# Designing a minibinder for a plant cytochrome P450

The target is a cytochrome P450 from Mesangiospermae.

Target sequence: MIGLFGKASDRLCQKLDKAALDGADVEMESLFSRLTLDVIGKAVFNYDFDSLSYDNGMVEAVYITLREAEMRSTAPIPTWKIPIWKDISPRQRKVNEALVLINNVLDELISTCKRMVDEEDLQFHEEYMNEQDPSILRFLLASGEDVSSKQLRDDLMTMLIAGHETSAAVLTWTFYLLSKCPKVMSKLQAEVDDVLGDGLPTIEDVKKLKYTTRVINESLRLYPQPPVLIRRSLEDDMLGEYPIGRGEDIFISIWNLHRCPKHWDDADVFSPERWPLDGPNPNETNQKYLPFGGGPRKCVGDMFATFENVVATAMLVKRFDFQMAPGAPPVEMTTGATIHTTKGLNMTVSRRTKPPVIPI

Starting binder sequence: RRFRYRRFVIFASGRRLDVTVITDEDDDDDDPILVVVNVIDIDDGDEKRIVIIPWNEDDLKMMLKIVALYLYLN

Here is the predicted structure of the unmutated complex.
């Protein structure tokens, strides 16, 4: 698993090497989306999108679709349901084109997985339930339940979004925060220089990246992905003095919990130093820190996401210096399923030429 | 303990959202304790209740935007 994160991050480093040589500005939010799409494709579906090496349009198509959902959700009048409007609106045509591209990619993913299942037909039936290397798509196809092609595409789309947009958002806000905090960046670079060699990171290297992990944890405190926790009541119950019924949805603001000055000193300040160097994982021990939720419904991918973000961050800051691009628009947040930028994270990238200065 | 109620209506994506904001009258700031959203589908009259636990009035708009997205996707 660490090798997968390292290989994908190395592809991103190669792309940034070219940008550094060409003196080109880079939009980092889209590059992180490409990285995390390639990671989730390989890790979960055993499929190489390779969206970092060449533009297949998938990341942009997903972005268009998510922004349309955000716009439609708050529109007072559902104009997209009016038949003639959908035919003449340039925005609706772009959405339709994006959906066609996404569905074609998802159909190719399904087709590839069905071919692997057919090649293993007799072994795949009952023995797939005991396979040591289960792709979730192979498991879904092997379950023997006929799921419509539309339902299967919808489930895959949901899994791809949940697995890649959240991690991309974490990396985006981490690098934004680092660009504003040179002292933190210098300490981070000193750690990665000490821990990482010339090869891809190992699990032993990741365990030593303690300050890097604190940087990620503090980024998730300030920009939790998603910013809310949604739970459904299993039975009639009480929230304090307010009655709630079975099946009602409860929305809890993680954004507010992580920024409450009653619970956090300097709650709005990015300070990785607030986390102890030696101590238990705060995701498991701090009731006021819920970037992956809590209790029985806690996100099961928290280790995967943490290692992905640590490896990517460490490899990038070891090789490059990052600055906001001259003339870049201000970095502003907006919310949907994730906290994302309104106009991208536009940076310049240069290769490092000397070791960071360690603060006294 | 005494509570103050503030109510307003939002229309979003074919749904009527009756929002009730509950605050603690004994607290000097007007930060909400709880927000209840009663969702009524305009086409078939289906009703659904969503409860939001906010700690800050300034973030209520963000929370309601996320509720609207959740309802649209489901």
């Amino acid at each position: 698993m660490i090798g997968l994160f390292g290989k994908a991050s190395d592809r991103l480093c190669q792309k940034l090497d070219k940008a550094a040589l060409d003196g080109a500005d880079v939009e980092m939010e889209s590059l992180f989306s490409r990285l995390t799409l390639d990671v989730i494709g390989k890790a979960v579906f055993n499929y190489d999108f390779d969206s970092l090496s060449y533009d297949n349009g998938m990341v942009e198509a997903v972005y268009i679709t998510l922004r349309e959902a955000e716009m439609r959700s708050t529109a007072p009048i559902p104009t997209w349901k009016i038949p003639i409007w959908k035919d003449i609106s340039p925005r609706q045509r772009k959405v339709n084109e994006a959906l066609v591209l996404i569905n074609n990619v998802l159909d190719e993913l399904i087709s590839t997985c069905k071919r692997m299942v057919d090649e293993e037909d007799l072994q795949f039936h009952e023995e797939y339930m005991n396979e040591q290397d289960p792709s979730i798509l192979r498991f879904l196809l092997a379950s023997g339940e006929d799921v419509s092609s539309k339902q299967l595409r919808d489930d895959l789309m949901t899994m791809l979004i949940a697995g890649h947009e959240t991690s991309a958002a974490v990396l985006t806000w981490t690098f934004y925060l680092l660009s504003k905090c040179p002292k933190v960046m210098s300490k981070l670079q000193a750690e990665v220089d000490d821990v990482l060699g010339d090869g891809l990171p190992t699990i032993e290297d990741v365990k030593k990246l303690k300050y890097t992990t604190r940087v990620i944890n503090e980024s998730l405190r300030l920009y939790p992905q998603p910013p809310v926790l949604i739970r459904r009541s299993l039975e009639d119950d009480m929230l304090g003095e307010y009655p709630i019924g079975r099946g009602e949805d409860i929305f809890i603001s993680i954004w507010n919990l992580h920024r409450c000055p009653k619970h956090w000193d300097d709650a709005d300040v990015f300070s990785p130093e607030r986390w102890p160097l030696d101590g238990p994982n705060p995701n498991e021990t701090n009731q006021k820190y819920l970037p992956f939720g809590g209790g029985p419904r806690k996100c099961v991918g928290d280790m995967f996401a943490t290692f992905e973000n640590v490896v990517a961050t460490a490899m990038l800051v070891k090789r490059f210096d990052f600055q906001m691009a001259p003339g870049a628009p201000p970095v502003e947040m907006t919310t949907g399923a994730t906290i994302h930028t309104t106009k991208g994270l536009n940076m310049t990238v240069s290769r490092r030429t000397k070791p960071p200065v360690i603060p006294i | 303990r005494r509570f103050r109620y503030r109510r307003f209506v939002i229309f979003a994506s074919g749904r009527r959202l009756d929002v009730t904001v509950i605050t603690d009258e004994d607290d000097d700031d007007d930060d909400p304790i709880l927000v209840v959203v009663n969702v009524i589908d305009i086409d078939d009259g289906d009703e659904k209740r969503i409860v939001i636990i906010p700690w800050n009035e300034d973030d209520l708009k963000m929370m309601l935007k996320i509720v609207a997205l959740y309802l649209y996707l489901n």

All structures and binding effects here come from computation rather than experiment.

## The binder's loops and helix

What does Ser13Asn + Ile50Leu + Tyr72Glu do to the starting binder? It is predicted to weaken binding greatly. Originally, Ser13 meets the target's Ser73 and Ala75, Ile50 rests on its Phe251, and Tyr72 lies against its Ala69, Arg72 and Ser73. The variant cannot be placed reliably, so its contacts are unknown. The starting design remains the parent sequence.

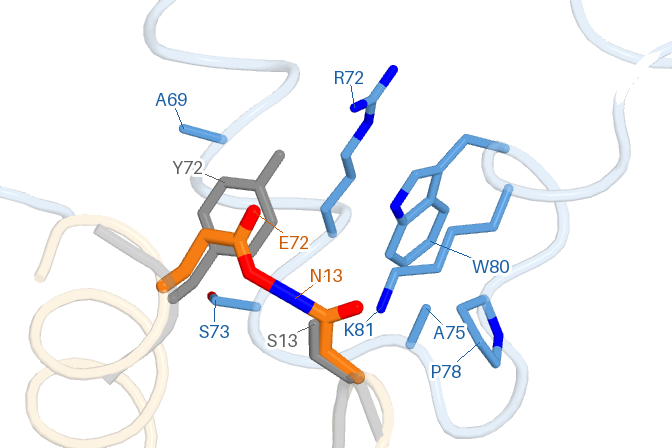
Ser13Asn + Tyr72Glu near target Ala69, Arg72, Ser73 and Ala75, with old side chains gray, new ones orange and target residues blue. Each close-up shows one of several predicted models, with close polar atoms joined by dashes; a bond that most other predictions lack is treated as absent in the text.

How does Ser13Ala + Trp55Ala fare? Predicted binding is much stronger, and this becomes the parent sequence. Position 13 shifts its backbone hydrogen bond from target Ala75 to Ser73, while Ala55 only grazes target Asn256, where tryptophan packed. Binder Arg49 gains a backbone bond to target Asp249. Smaller loop residues may let the binder settle better, though neither mutation is tested alone.

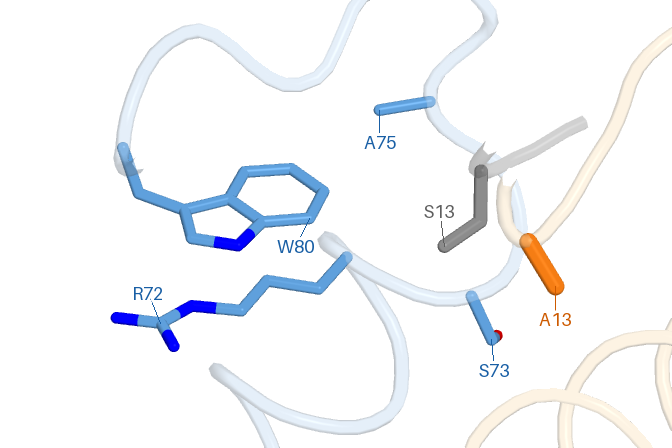
Ser13Ala beside target Arg72, Ser73, Ala75 and Trp80.

What follows from Ile22Arg + Met62Ile + Ile66Val? Predicted affinity decreases sharply, so the parent sequence stays. Arg22, in the second strand, largely loses isoleucine's contact with target Tyr242. In the helix, Ile62 keeps target Thr335 but loses Trp255, while Val66 keeps target Val228 and adds Phe251. Reduced packing against Tyr242 and Trp255 plausibly outweighs that addition.

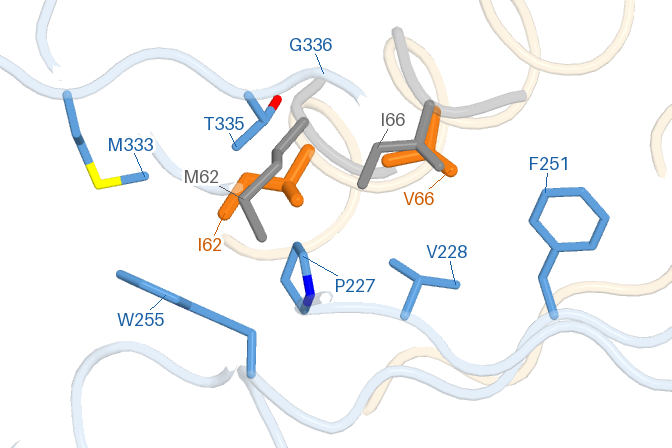
Met62Ile + Ile66Val among target Val228, Phe251, Trp255 and Thr335.

What is the effect of Asp29Asn + Ile50Lys? The variant is predicted to bind more weakly and is dropped. Lys50, in the fourth strand, trades packing on target Phe251 for a salt bridge with Glu248, while binder Lys48 loses its bridge to target Asp249. Loop residue 29 gives up a faint contact with target Lys262. The new charge pair apparently does not repay these losses.

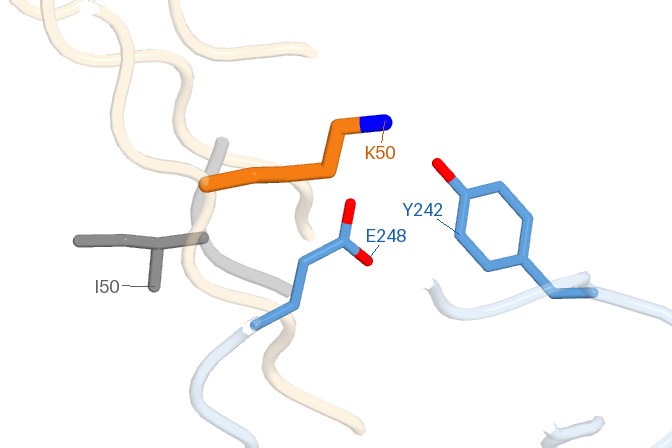
Ile50Lys near target Tyr242 and Glu248, with the old binder laid onto the new pose.

How does Phe11Tyr + Asp58Lys + Leu69Tyr compare with the parent sequence? It is predicted to bind more tightly, and all three mutations carry forward. In the helix, Tyr69 keeps leucine's contacts with target Ala69, Ser73 and Gly336 and also reaches Glu70 and Ala337. Loop residue 58, previously without a steady partner, forms a salt bridge with target Asp268. Tyr11, in the first strand, now brushes target Thr74 through Pro76. Both the broader ring at 69 and the complementary charge at 58 could contribute.

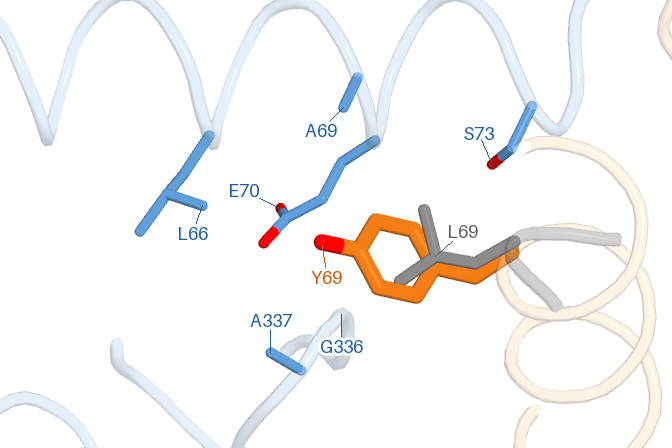
Leu69Tyr among target Ala69, Glu70, Ser73, Gly336 and Ala337.

## The pairing strand and its neighbors

What happens with Ile53Met + Val67Met? Predicted binding is weaker, and neither mutation is kept. Met53 preserves the fourth strand's backbone bonds to target Phe251 and Ser253, adds one to Ile252 and reaches Leu239. Met67 touches target Phe251 as valine did. However, binder Met62 loses target Met333 and binder Met63 loses target Trp255, suggesting that the longer side chains disturb the helix's fit.

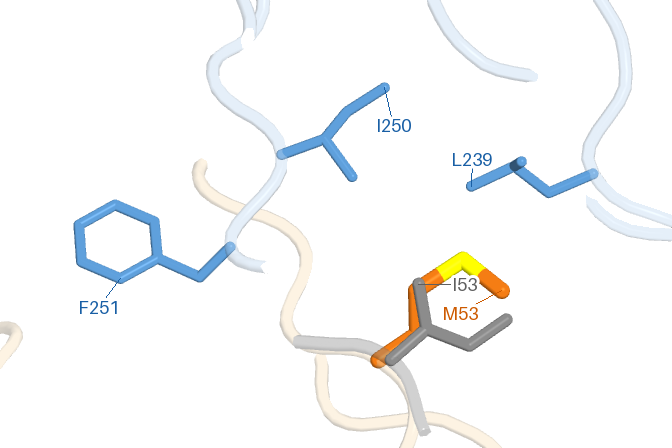
Ile53Met beside target Leu239, Ile250 and Phe251.

Where does Leu34Phe + Ile50Asn + Ile53Tyr lead? Predicted affinity decreases greatly, leaving the parent sequence unchanged. In that sequence, Leu34 in the third strand meets target Tyr242, Ile50 covers target Phe251, and Ile53 pairs with the target's backbone. No dependable bound structure emerges for the variant, so a poor match between polar asparagine and the phenyl ring is only one possibility.

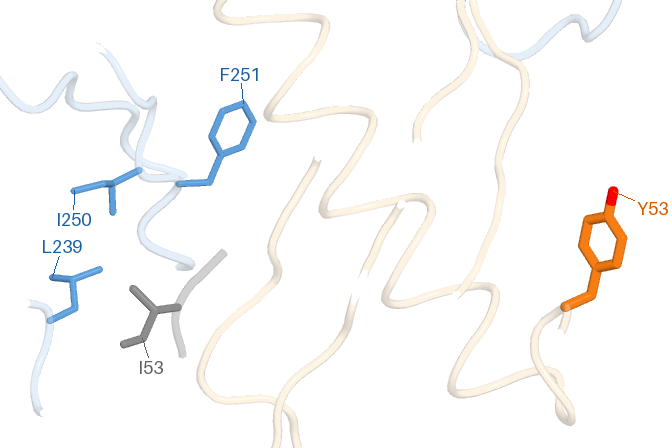
Ile53Tyr near target Leu239, Ile250 and Phe251, with the variant laid onto the earlier design's pose.

What does Arg49Leu + Ile50Val + Met62Asn change? It is predicted to weaken binding substantially and is discarded. Leu49 still touches target Glu248 but cannot supply arginine's salt bridge to it or hydrogen bond to Tyr242. Val50 stays on target Phe251. Short, polar Asn62 loses target Trp255 and scarcely reaches Met333 and Thr335. Lost charge pairing and lost packing may both matter.

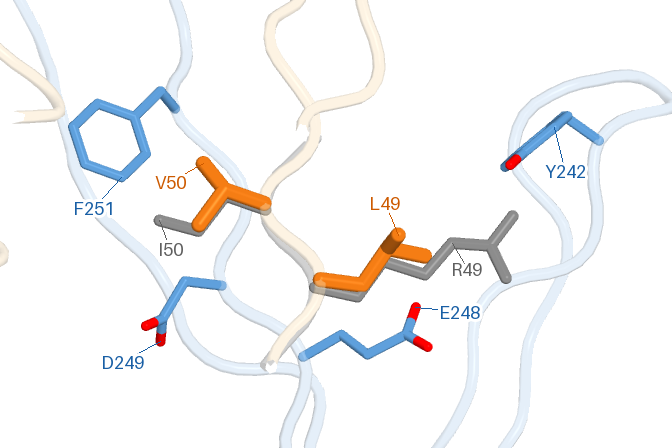
Arg49Leu + Ile50Val beside target Tyr242, Glu248, Asp249 and Phe251.

And Ala12His + Ile53Tyr + Met62Asn? This variant is predicted to bind far more weakly, so the parent sequence stands. His12 adds a hydrogen bond to the backbone of target Ser73, and Tyr53 keeps its strand pairing while reaching target Leu239. But Asn62 again gives up methionine's packing, and binder Ala13 loses target Ser73, Ala75 and Trp80. These losses seem to dominate.

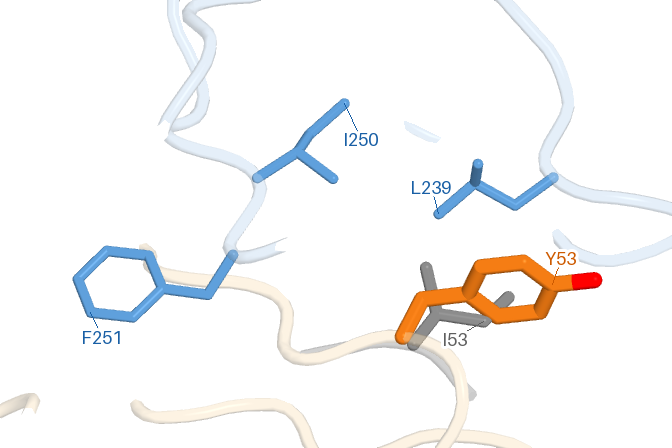
Ile53Tyr beside target Leu239, Ile250 and Phe251.

## The helix face and the surface around target Phe251

How does Ile52Met + Ile66Tyr + Tyr72Asn perform? Predicted binding is much weaker, and the mutations are set aside. Met52 meets target Phe251 more fully than isoleucine did, while Tyr66 exchanges target Thr335 for Pro226. Asn72 retains target Ser73 but loses Ala69 and Arg72, including the hydrogen bond. Removing the ring at 72 or crowding position 66 could explain the decline.

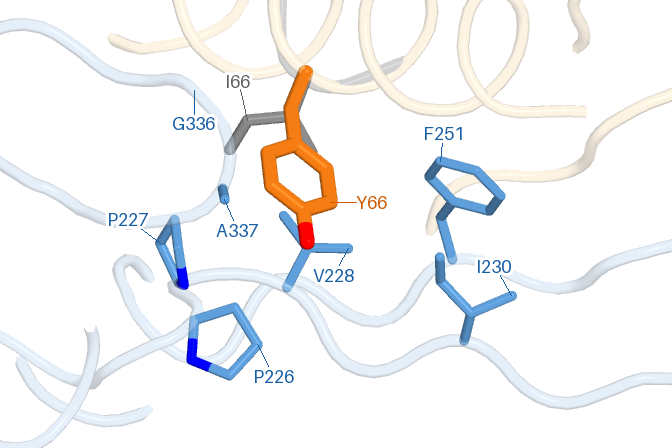
Ile66Tyr among target Pro226, Pro227, Val228 and Phe251.

What comes of Ile50Gly + Ala55Leu? Predicted affinity decreases steeply, and the parent sequence is retained. With no side chain, Gly50 makes only glancing contact with target Asp249 and Phe251. Leu55, like alanine, hardly engages target Asn256. Glycine is the likelier cause, since it removes nonpolar packing and generally destabilizes strands.

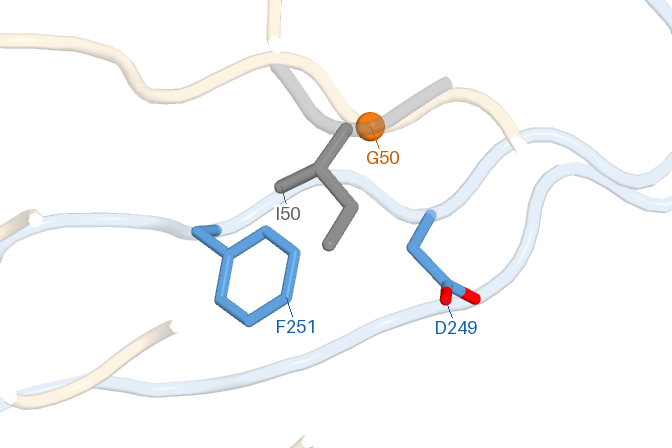
Ile50Gly beside target Asp249 and Phe251.

How does the binder respond to Lys65Trp + Ala68Lys + Tyr72Gln? It is predicted to bind far more weakly, so nothing carries forward. In the parent sequence's helix, Lys65 hydrogen-bonds to target Thr334, Ala68 sits against target Ser73, and Tyr72 engages target Ala69, Arg72 and Ser73. Extra bulk or the missing tyrosine may spoil this fit, but the variant's placement is too uncertain to tell.

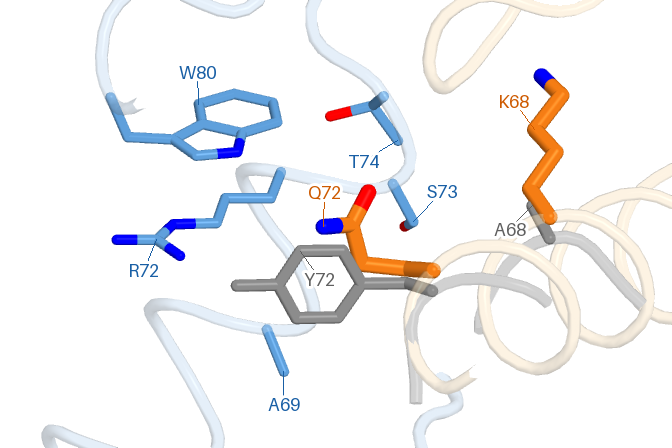
Ala68Lys + Tyr72Gln near target Ala69, Arg72, Ser73 and Thr74.

What about Phe3Gln + Lys65Asn + Val67Asn? These mutations are predicted to weaken binding greatly and are not kept. Beforehand, Phe3 in the first strand skims target Glu241, Lys65 bonds to target Thr334, and Val67 rests on target Phe251. Asparagine may be too short at 65 and too polar at 67, although there is no trustworthy model of the new contacts.

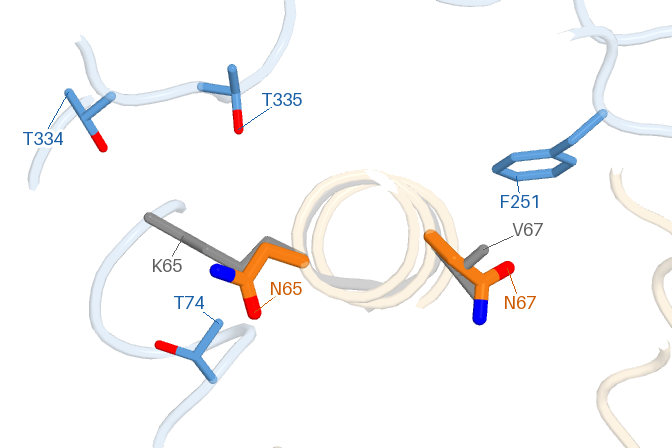
Lys65Asn + Val67Asn near target Thr74, Phe251, Thr334 and Thr335.

What results from Asp29Ser + Pro54Met + Tyr70Trp? Predicted affinity increases, making this the parent sequence. Trp70 keeps tyrosine's packing against target Ile230, Asp249 and Phe251 but drops the hydrogen bond to Asp249. Loop residue 54 moves from target Ser253, Asn256 and Leu257 to Ile252. Ser29 has no steady partner, while nearby binder Asp31 gains a salt bridge with target Lys262. Binder Lys48 also no longer sits close to the like-charged target Arg232. Better nonpolar fit and better charge placement may share the credit.

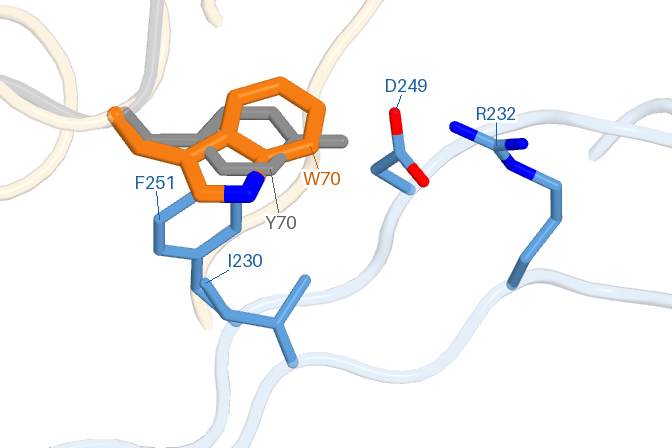
Tyr70Trp among target Ile230, Arg232, Asp249 and Phe251.

## The whole interface

That last round gives the best design, predicted to bind much more tightly than the start. It carries Phe11Tyr + Ser13Ala + Asp29Ser + Pro54Met + Trp55Ala + Asp58Lys + Leu69Tyr + Tyr70Trp.

Final binder sequence: RRFRYRRFVIYAAGRRLDVTVITDEDDDSDDPILVVVNVIDIDDGDEKRIVIIMANEKDLKMMLKIVAYWLYLN

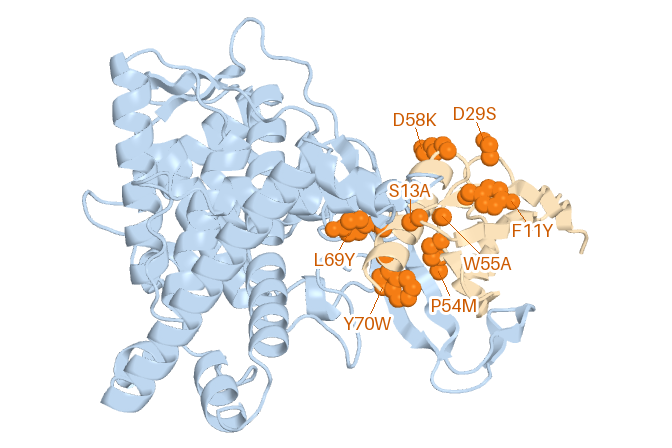
The final complex, with the target pale blue, the binder pale orange and side chains that differ from the start as orange spheres.

The predictions favor a binder that pairs a strand with the target's and lays a largely nonpolar helix alongside. Because every round combines mutations, preferences at single positions are inferences.

In the binder's strand, Val51 and Ile53 supply backbone bonds to target Asp249, Phe251 and Ser253. Isoleucine is favored at 50, against target Phe251, and arginine at 49, opposite target Glu248. Nonpolar binder residues at 22 and 34 cover target Tyr242.

In the helix, the predictions favor long, flexible methionine at 62, lysine at 65, branched nonpolar residues at 66 and 67, and aromatic rings at 69, 70 and 72. The loops appear to suit small residues at 13 and 55.

The changes to avoid are shorter or polar side chains at 50 and 62 and removal of the ring at 72. New contacts elsewhere do not rescue predicted binding in any round that makes those changes.